Side chain by side chain: a minibinder for a Pasteurellaceae protein

The starting design is an 89-residue helical minibinder that rests mainly on its first two helices, with the third reaching the target through a single salt bridge. That target is a Pasteurellaceae protein annotated as a pyridoxamine 5'-phosphate oxidase putative domain-containing protein, and the sequence here may be just one domain of it.

Target: MQKRIANFLNKKYLCTLSVTENNQPWSFACFYKFDEANYRLIYMSSEQTTHSKIAHTNPKVAGTIFSPTRFHSSIQGIQFLGTTHCLSGEDAQAAKDLYKAEFKPYVDDALSVWEVKLEQVRLIDNSLGKFGKMEWKKGDPEVRDDFQTIQLA

Starting design: SANISSLSLSSLAAAFRAPASNDDDYELIKQAAKIAEYVVEEPDWKKRVSEEDRKELLSGLRSAEKSLKKQGNQPEILALVQRVIRRLE

Modelled complex:
């Protein structure tokens, strides 16, 4: 994953996700931890939420992370696709440990832990020029610092 | 690892403006309030949080308080939100 995308995911902690059941989308926000080594977002949530009930029926998700313009900040944002999975056993404990390292003392141990396996990530970044974008897809070659030339419209 | 400067306080304040109309909203507001409580429990938090950010967090928390009072079905989350308001005032 390109360093600029990974750095953005590491600096942010709130995303919007959309889940779908019977061709009906539902959107929610959650606090997440990016696990760069495994190309996933980790979040914890109650099984009673609407989004958890829907996600158990269909793992496909889309999401966004928006960096609001404040003072002189560049406009930056992420769009992503992936699948969300409720973890169990040792995998759940490992993911909870990563999440708690970010969000303690917040975490209720009774919450379920979910991973969003990232399949595609698009960064929109005005510092790359007007309409600047950078994309990562699962299976892409490992890259150190990859900057794609921006085509101006 | 997050610290107060790496937490987007504008994103945290925005979470408190959720309409508090369903369990997804209640969970988001509860999580945001827990994070805000952690921030104000750190030593010297007033030196690290700008006055503008403090006011923005307060505004978001008061919006959440209003919505939770209107719904009337989340007394534990309401109490948490009110506790954080008192710490930020």
């Amino acid at each position: 994953m390109q360093k600029r995308i990974a750095n953005f995911l590491n600096k942010k902690y709130l995303c919007t996700l959309s889940v779908t059941e019977n061709n009906q989308p539902w959107s929610f926000a959650c606090f997440y931890k990016f696990d760069e080594a495994n190309y996933r977002l980790i979040y914890m949530s109650s099984e009673q939420t609407t989004h958890s009930k829907i996600a158990h029926t269909n793992p496909k998700v889309a999401g966004t992370i928006f960096s609001p313009t404040r003072f002189h900040s560049s406009i930056q944002g992420i769009q992503f696709l992936g699948t969300t999975h409720c973890l169990s056993g040792e995998d759940a404990q490992a993911a909870k440990d990563l999440y708690k390292a970010e969000f303690k003392p917040y975490v209720d141990d009774a919450l379920s832990v979910w991973e969003v396996k990232l399949e595609q990530v698009r960064l929109i970044d005005n510092s790359l020029g007007k309409f600047g974008k950078m994309e990562w897809k699962k299976g892409d070659p490992e890259v150190r610092d990859d900057f794609q030339t921006i085509q101006l419209a | 690892s997050a610290n107060i400067s790496s937490l987007s306080l504008s994103s945290l304040a925005a979470a408190f403006r959720a309409p508090a109309s369903n369990d997804d909203d209640y969970e988001l507001i509860k999580q945001a309030a827990k994070i805000a409580e952690y921030v104000v429990e750190e030593p010297d938090w007033k030196k690290r949080v700008s006055e503008e950010d403090r006011k923005e967090l307060l505004s978001g928390l008061r919006s959440a308080e209003k919505s939770l009072k209107k719904q009337g079905n989340q007394p534990e989350i309401l109490a948490l939100v009110q506790r954080v308001i008192r710490r930020l005032e």

On binder helix 1, Leu7 and Ser8 meet target Tyr13, Ser11 sits against target Leu14, and Leu12 leans on target Phe31. Helix 2 begins with Asp24 and Glu27, which hydrogen-bond to a polar patch around target Ser45 and His51. Binder Leu28, Gln31, Ala32 and Ile35 then gather around target Phe31, while binder Lys34 and Tyr38 cover target Tyr106 and Pro105. On helix 3, Glu52 pairs with target Arg70.

Every structure and every verdict on binding here comes from computation, and none from measurement.

Trial 1. What does Leu9Pro do in binder helix 1? Prediction: computed binding stays about level. The leucine only grazes target Tyr13, and the proline has no lasting contact. Binder Ser11 loses its packing against target Leu14, while binder Asn3 picks up target Ala101 and Glu102, changes that may offset each other. The start remains the best design so far.

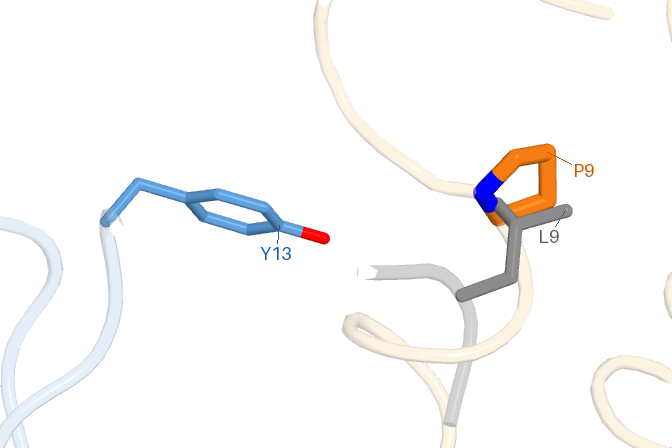
Leu9Pro beside target Tyr13, with the old side chain in gray, the new one in orange and the target in blue. These views use one predicted model apiece and draw its polar contacts as dashes; the text follows the consensus of the predictions, so the two can differ.

Trial 2. Does Ser1Asn, at the binder's N-terminal tip, make a difference? Prediction: it is expected neither to help nor to hurt. Serine has no steady partner and asparagine merely brushes target Ala101, so the interface hardly changes. The replacement is not kept.

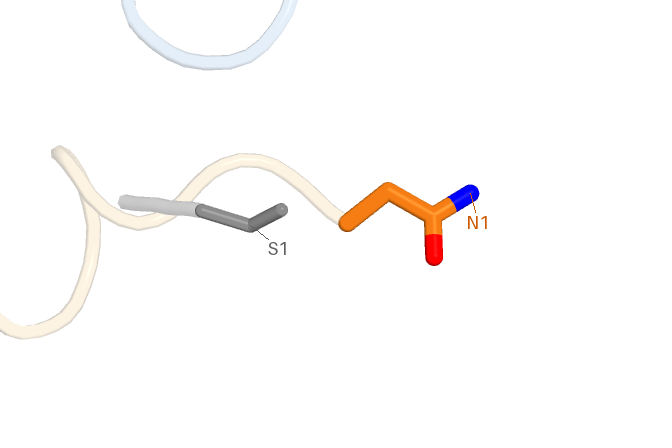
Ser1Asn, with the old binder laid onto the new pose and no target residue near enough to draw.

Trial 3. How does Ser6Trp fare in helix 1? Prediction: there is little change in computed binding. Tryptophan offers a large surface to bury, but neither it nor the serine holds a target contact in these models. Ser6 stays.

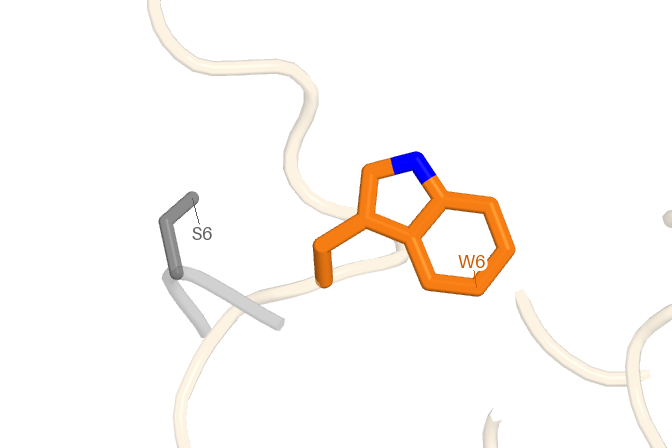
Ser6Trp, with the old binder superimposed on the new pose and no target residue in drawing range.

Trial 4. What comes of Asp53Glu in helix 3? Prediction: computed binding is about the same. The replacement keeps the negative charge and adds one carbon of reach, yet neither side chain settles on the target. The starting design is retained.

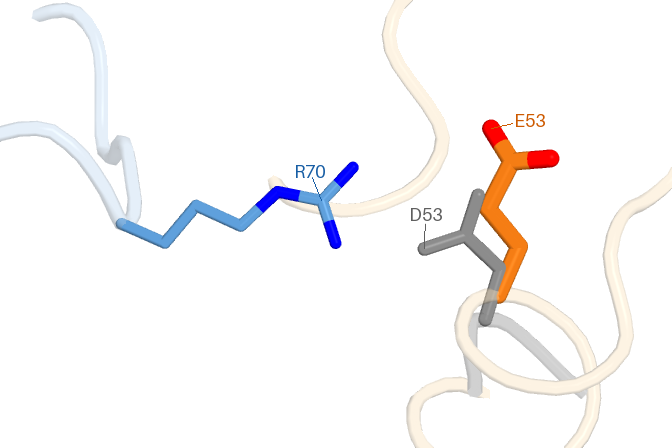
Asp53Glu, shown with target Arg70.

Trial 5. What happens when Leu7Glu puts a charge on helix 1? Prediction: computed binding goes up. Leucine lies against target Tyr13, whereas glutamate forms salt bridges with target Lys11 and Lys12 and rests along the latter. Binder Ala15 also comes into contact with target Phe31. Placing an acid beside two positive side chains plausibly explains the gain, and this becomes the best design so far.

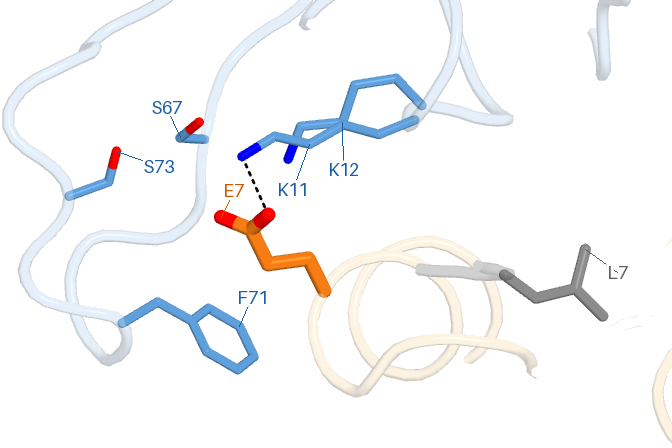
Leu7Glu among target Lys11, Lys12, Ser67, Phe71 and Ser73, with the old binder laid onto the new pose.

Trial 6. With Glu7 in place, what does Ala2Met do in the binder's opening loop? Prediction: the replacement is expected to help. In the best design so far, alanine has no stable contact. Methionine reaches target Tyr13 and Phe103, and its backbone hydrogen-bonds to that of target Glu102. A flexible, nonpolar chain suits aromatic neighbors and may fasten the loop down, even though binder Ser11 loosens from target Leu14. Met2 is carried forward with Glu7.

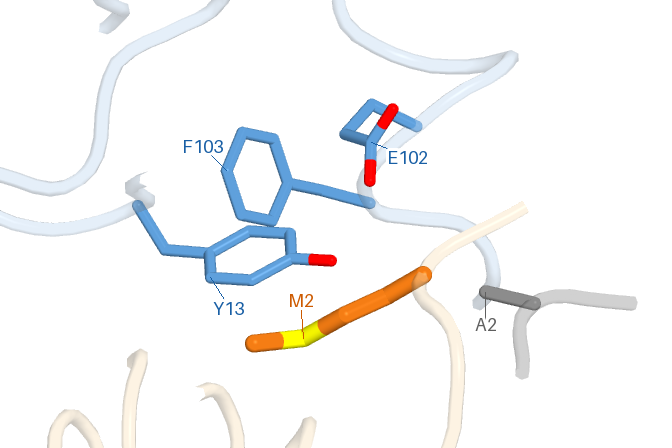
Ala2Met with target Tyr13, Glu102 and Phe103.

Trial 7. How does helix 1 respond to Ser11Leu? Prediction: computed binding goes down sharply. The serine skims target Tyr13, Leu14 and Phe31. Leucine instead meets target Pro68, and binder Glu7 gains contacts with target Ser67, Pro68 and His72. These new partners suggest that the extra bulk nudges the helix into a less favorable position. Ser11 stays.

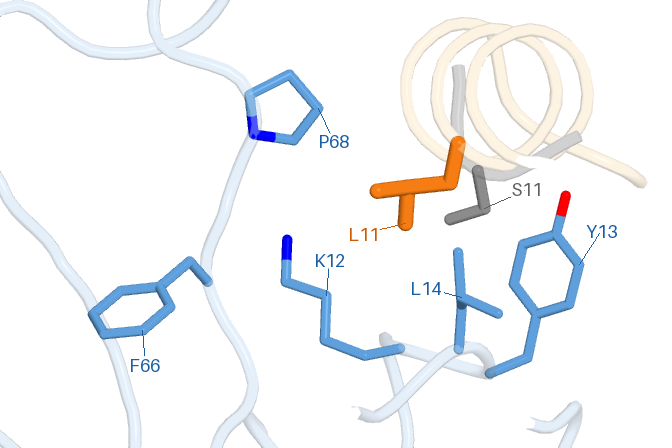
Ser11Leu with target Lys12, Tyr13, Leu14, Phe66 and Pro68.

Trial 8. What is the effect of Glu27His on helix 2? Prediction: it is expected to hurt. Glutamate hydrogen-bonds to target Ser45 and the backbone of target Ser46. Histidine still lies against target Ser45 and Thr49 and adds target Leu111, but trades those hydrogen bonds for one to the backbone of target Met44. A carboxylate probably matches this polar patch better than a ring does, and Glu27 is retained.

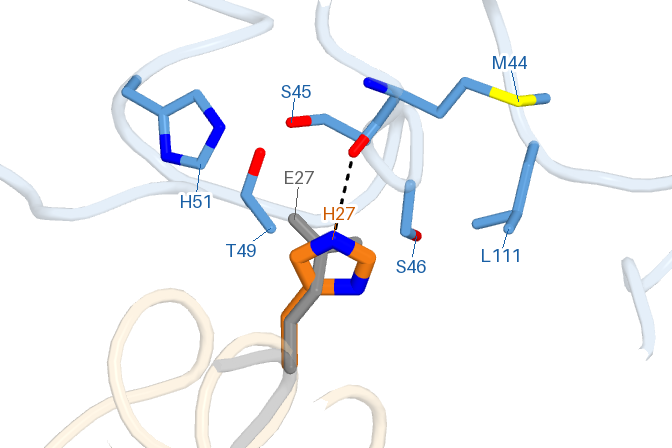
Glu27His with target Met44, Ser45, Ser46, Thr49, His51 and Leu111.

Trial 9. What about an aromatic ring in helix 1, with Ser11Phe? Prediction: the result is a large drop in computed binding. Where serine makes only glancing contact, phenylalanine presses on target Lys12, Tyr13, Leu14 and Pro68. Touching more of the target need not mean fitting it better, and crowding is again a likely cause. The replacement is discarded.

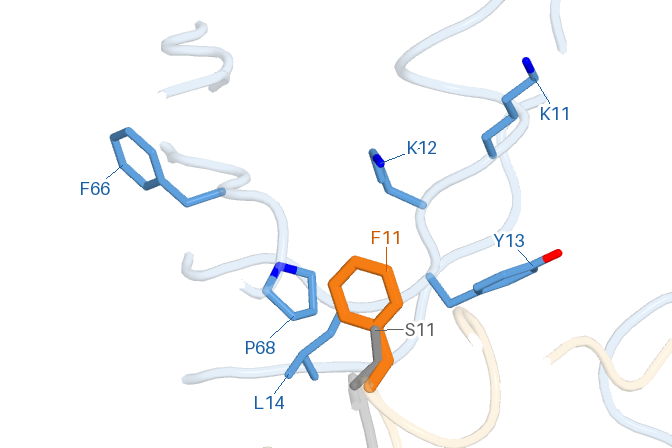
Ser11Phe with target Lys11, Lys12, Tyr13, Leu14, Phe66 and Pro68.

Trial 10. What does Ser8Leu change, one turn earlier on the same helix? Prediction: computed binding rises. Both residues sit against target Tyr13, but leucine presumably gives the ring a better nonpolar surface, and it generally favors a helix more than serine does. Binder Glu7 now touches that tyrosine too, and binder Met2 reaches target Pro105. Leu8 joins them in the best design so far.

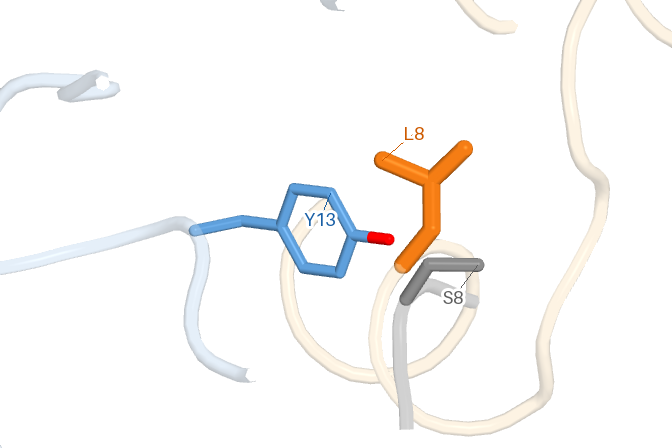
Ser8Leu next to target Tyr13.

Trial 11. What follows when Asp53Ala removes a charge from helix 3? Prediction: computed binding holds roughly steady. In the best design so far, Asp53 now forms a salt bridge with target Arg70. Alanine gives this up, binder Glu52 loses its own bridge to that arginine, and binder Ser6 and Ser10 leave target Phe71, while binder Met2 gains target Glu102. The lost contacts appear to count for little. The replacement is not adopted.

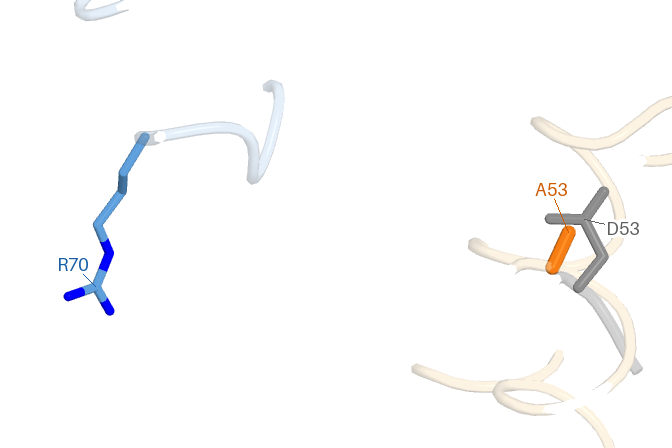
Asp53Ala, shown with target Arg70.

Trial 12. And a bulky residue at that position, Asp53Trp? Prediction: no appreciable change is expected. The salt bridge to target Arg70 disappears, and tryptophan finds no lasting partner. Salt bridges open to water often contribute little, which may be the case here. Asp53 remains.

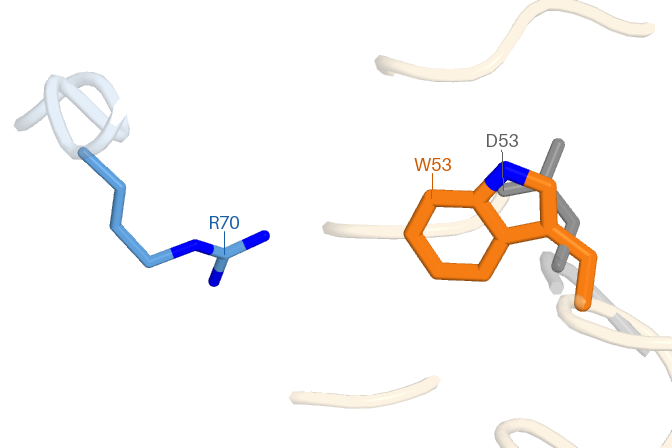
Asp53Trp, shown with target Arg70.

Trial 13. How does Ser11Ile, with its branch close to the backbone, fare in helix 1? Prediction: computed binding goes down. Isoleucine turns serine's light touch on target Leu14 into packing. Binder Ser5 gains a hydrogen bond to target Tyr13, while binder Asp24 loses its packing against target Thr50. The penalty is milder than with leucine or phenylalanine, but all three point to limited room. Serine is kept.

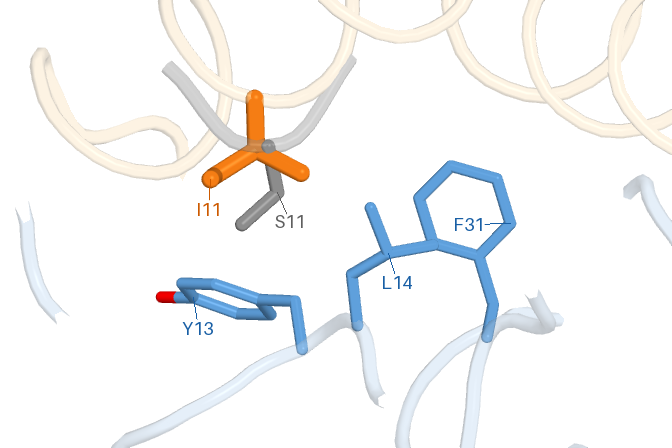
Ser11Ile with target Tyr13, Leu14 and Phe31.

Trial 14. What does Ala15Ile do, one turn further along? Prediction: it is expected to hurt a great deal. Alanine rests on target Phe31, and isoleucine contacts both that ring and target Leu14. Binder Gln31 switches its hydrogen bond from target Tyr99 to the backbone of target Met44, and binder Ser5 bonds to target Tyr13. The larger side chain may act as a wedge that disturbs the fit of both helices. Ala15 stays.

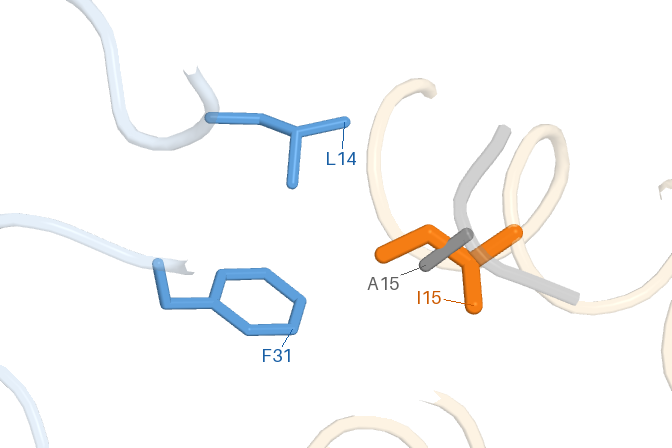
Ala15Ile with target Leu14 and Phe31.

Trial 15. What happens with Asp24Pro, near the start of helix 2? Prediction: computed binding falls. Aspartate hydrogen-bonds to target Trp26 and His51 and to the backbone of target Thr50 and His51, and also nestles against target Phe28. Proline has no polar side chain and keeps none of these contacts, the likely reason for the loss. Binder Glu27 also slips off target Thr49, and new packing by binder Glu52 and Glu56 on target Arg70 does not compensate. Asp24 is retained.

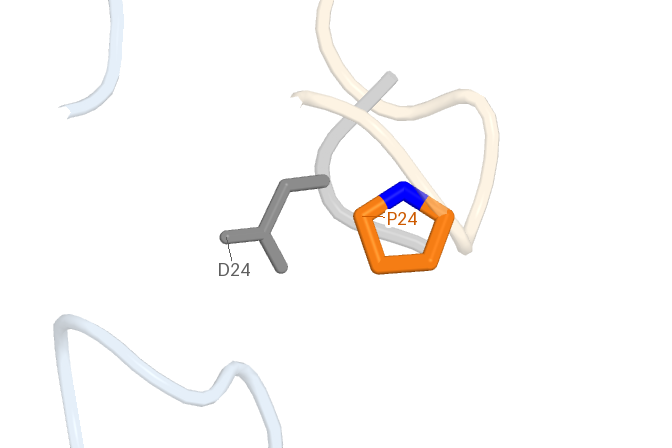
Asp24Pro, with the old binder overlaid on the new pose and no target residue close enough to show.

Trial 16. Does Leu57Ile in helix 3 matter? Prediction: computed binding is essentially unchanged. The two nonpolar side chains are the same size, and neither engages the target. The best design so far stands.

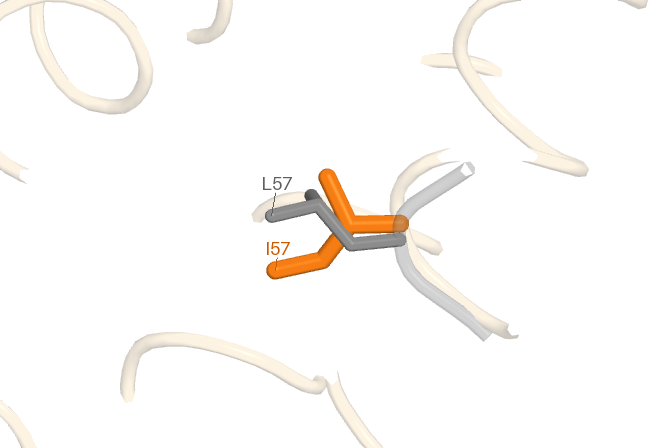
Leu57Ile, with no target residue near enough to draw.

Trial 17. How does Gln31Tyr play out in the middle of helix 2? Prediction: the two designs come out about even in computed binding. Glutamine lies against target Phe31 and Tyr106 and hydrogen-bonds to target Tyr99. Tyrosine keeps only target Tyr106 from that set, adding target Leu111 and a hydrogen bond to target Asp108, while binder Lys34 loses target Tyr106. Gains and losses seem to cancel, and Gln31 stays.

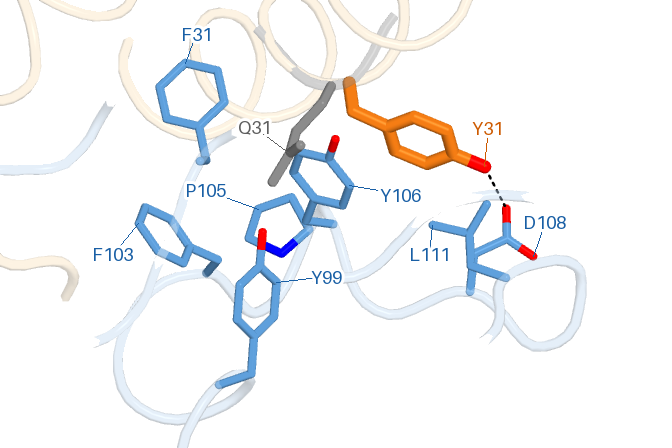
Gln31Tyr with target Phe31, Tyr99, Phe103, Pro105, Tyr106, Asp108 and Leu111.

The best design overall is the one from trial 10, carrying Ala2Met, Leu7Glu and Ser8Leu. Its computed binding is far better than that of the start, and its interface is predicted with confidence.

Final design: SMNISSELLSSLAAAFRAPASNDDDYELIKQAAKIAEYVVEEPDWKKRVSEEDRKELLSGLRSAEKSLKKQGNQPEILALVQRVIRRLE

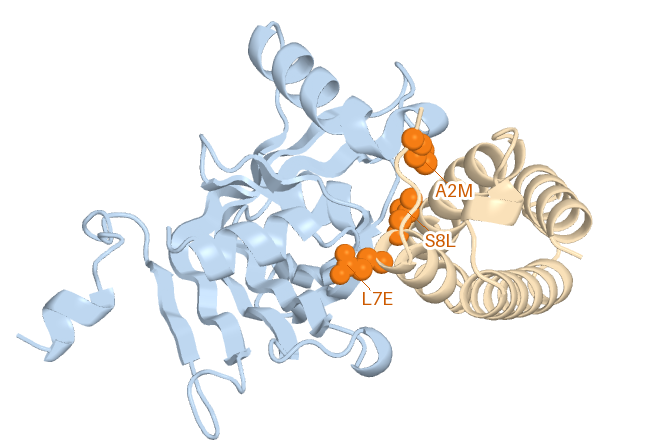
The whole final complex, with the target in pale blue, the binder in pale orange and the side chains that differ from the start as orange spheres.

What does this target want from a binder? The predictions favor a largely nonpolar center around target Phe31, supplied by binder Leu12, Ala15, Leu28, Gln31 and Ala32, with binder Lys34, Ile35 and Tyr38 extending over target Phe103, Pro105 and Tyr106. Beside it, they favor carboxylates at binder positions 24 and 27, hydrogen-bonding to target Trp26, Ser45, His51 and the nearby backbone. Toward the binder's N-terminus, they prefer an acid at 7 facing target Lys12, a leucine at 8 on target Tyr13, and a methionine at 2, whose partners vary between models and which rests on target Pro105 in the final one.

Binder position 31 accepts glutamine or tyrosine, and the replacements tried at 1, 6, 9, 53 and 57 leave computed binding about where it was. The predictions argue against giving up the hydrogen bonds of Asp24 or Glu27, and most strongly against adding bulk at binder positions 11 and 15, where small side chains appear to let helix 1 sit close to the target.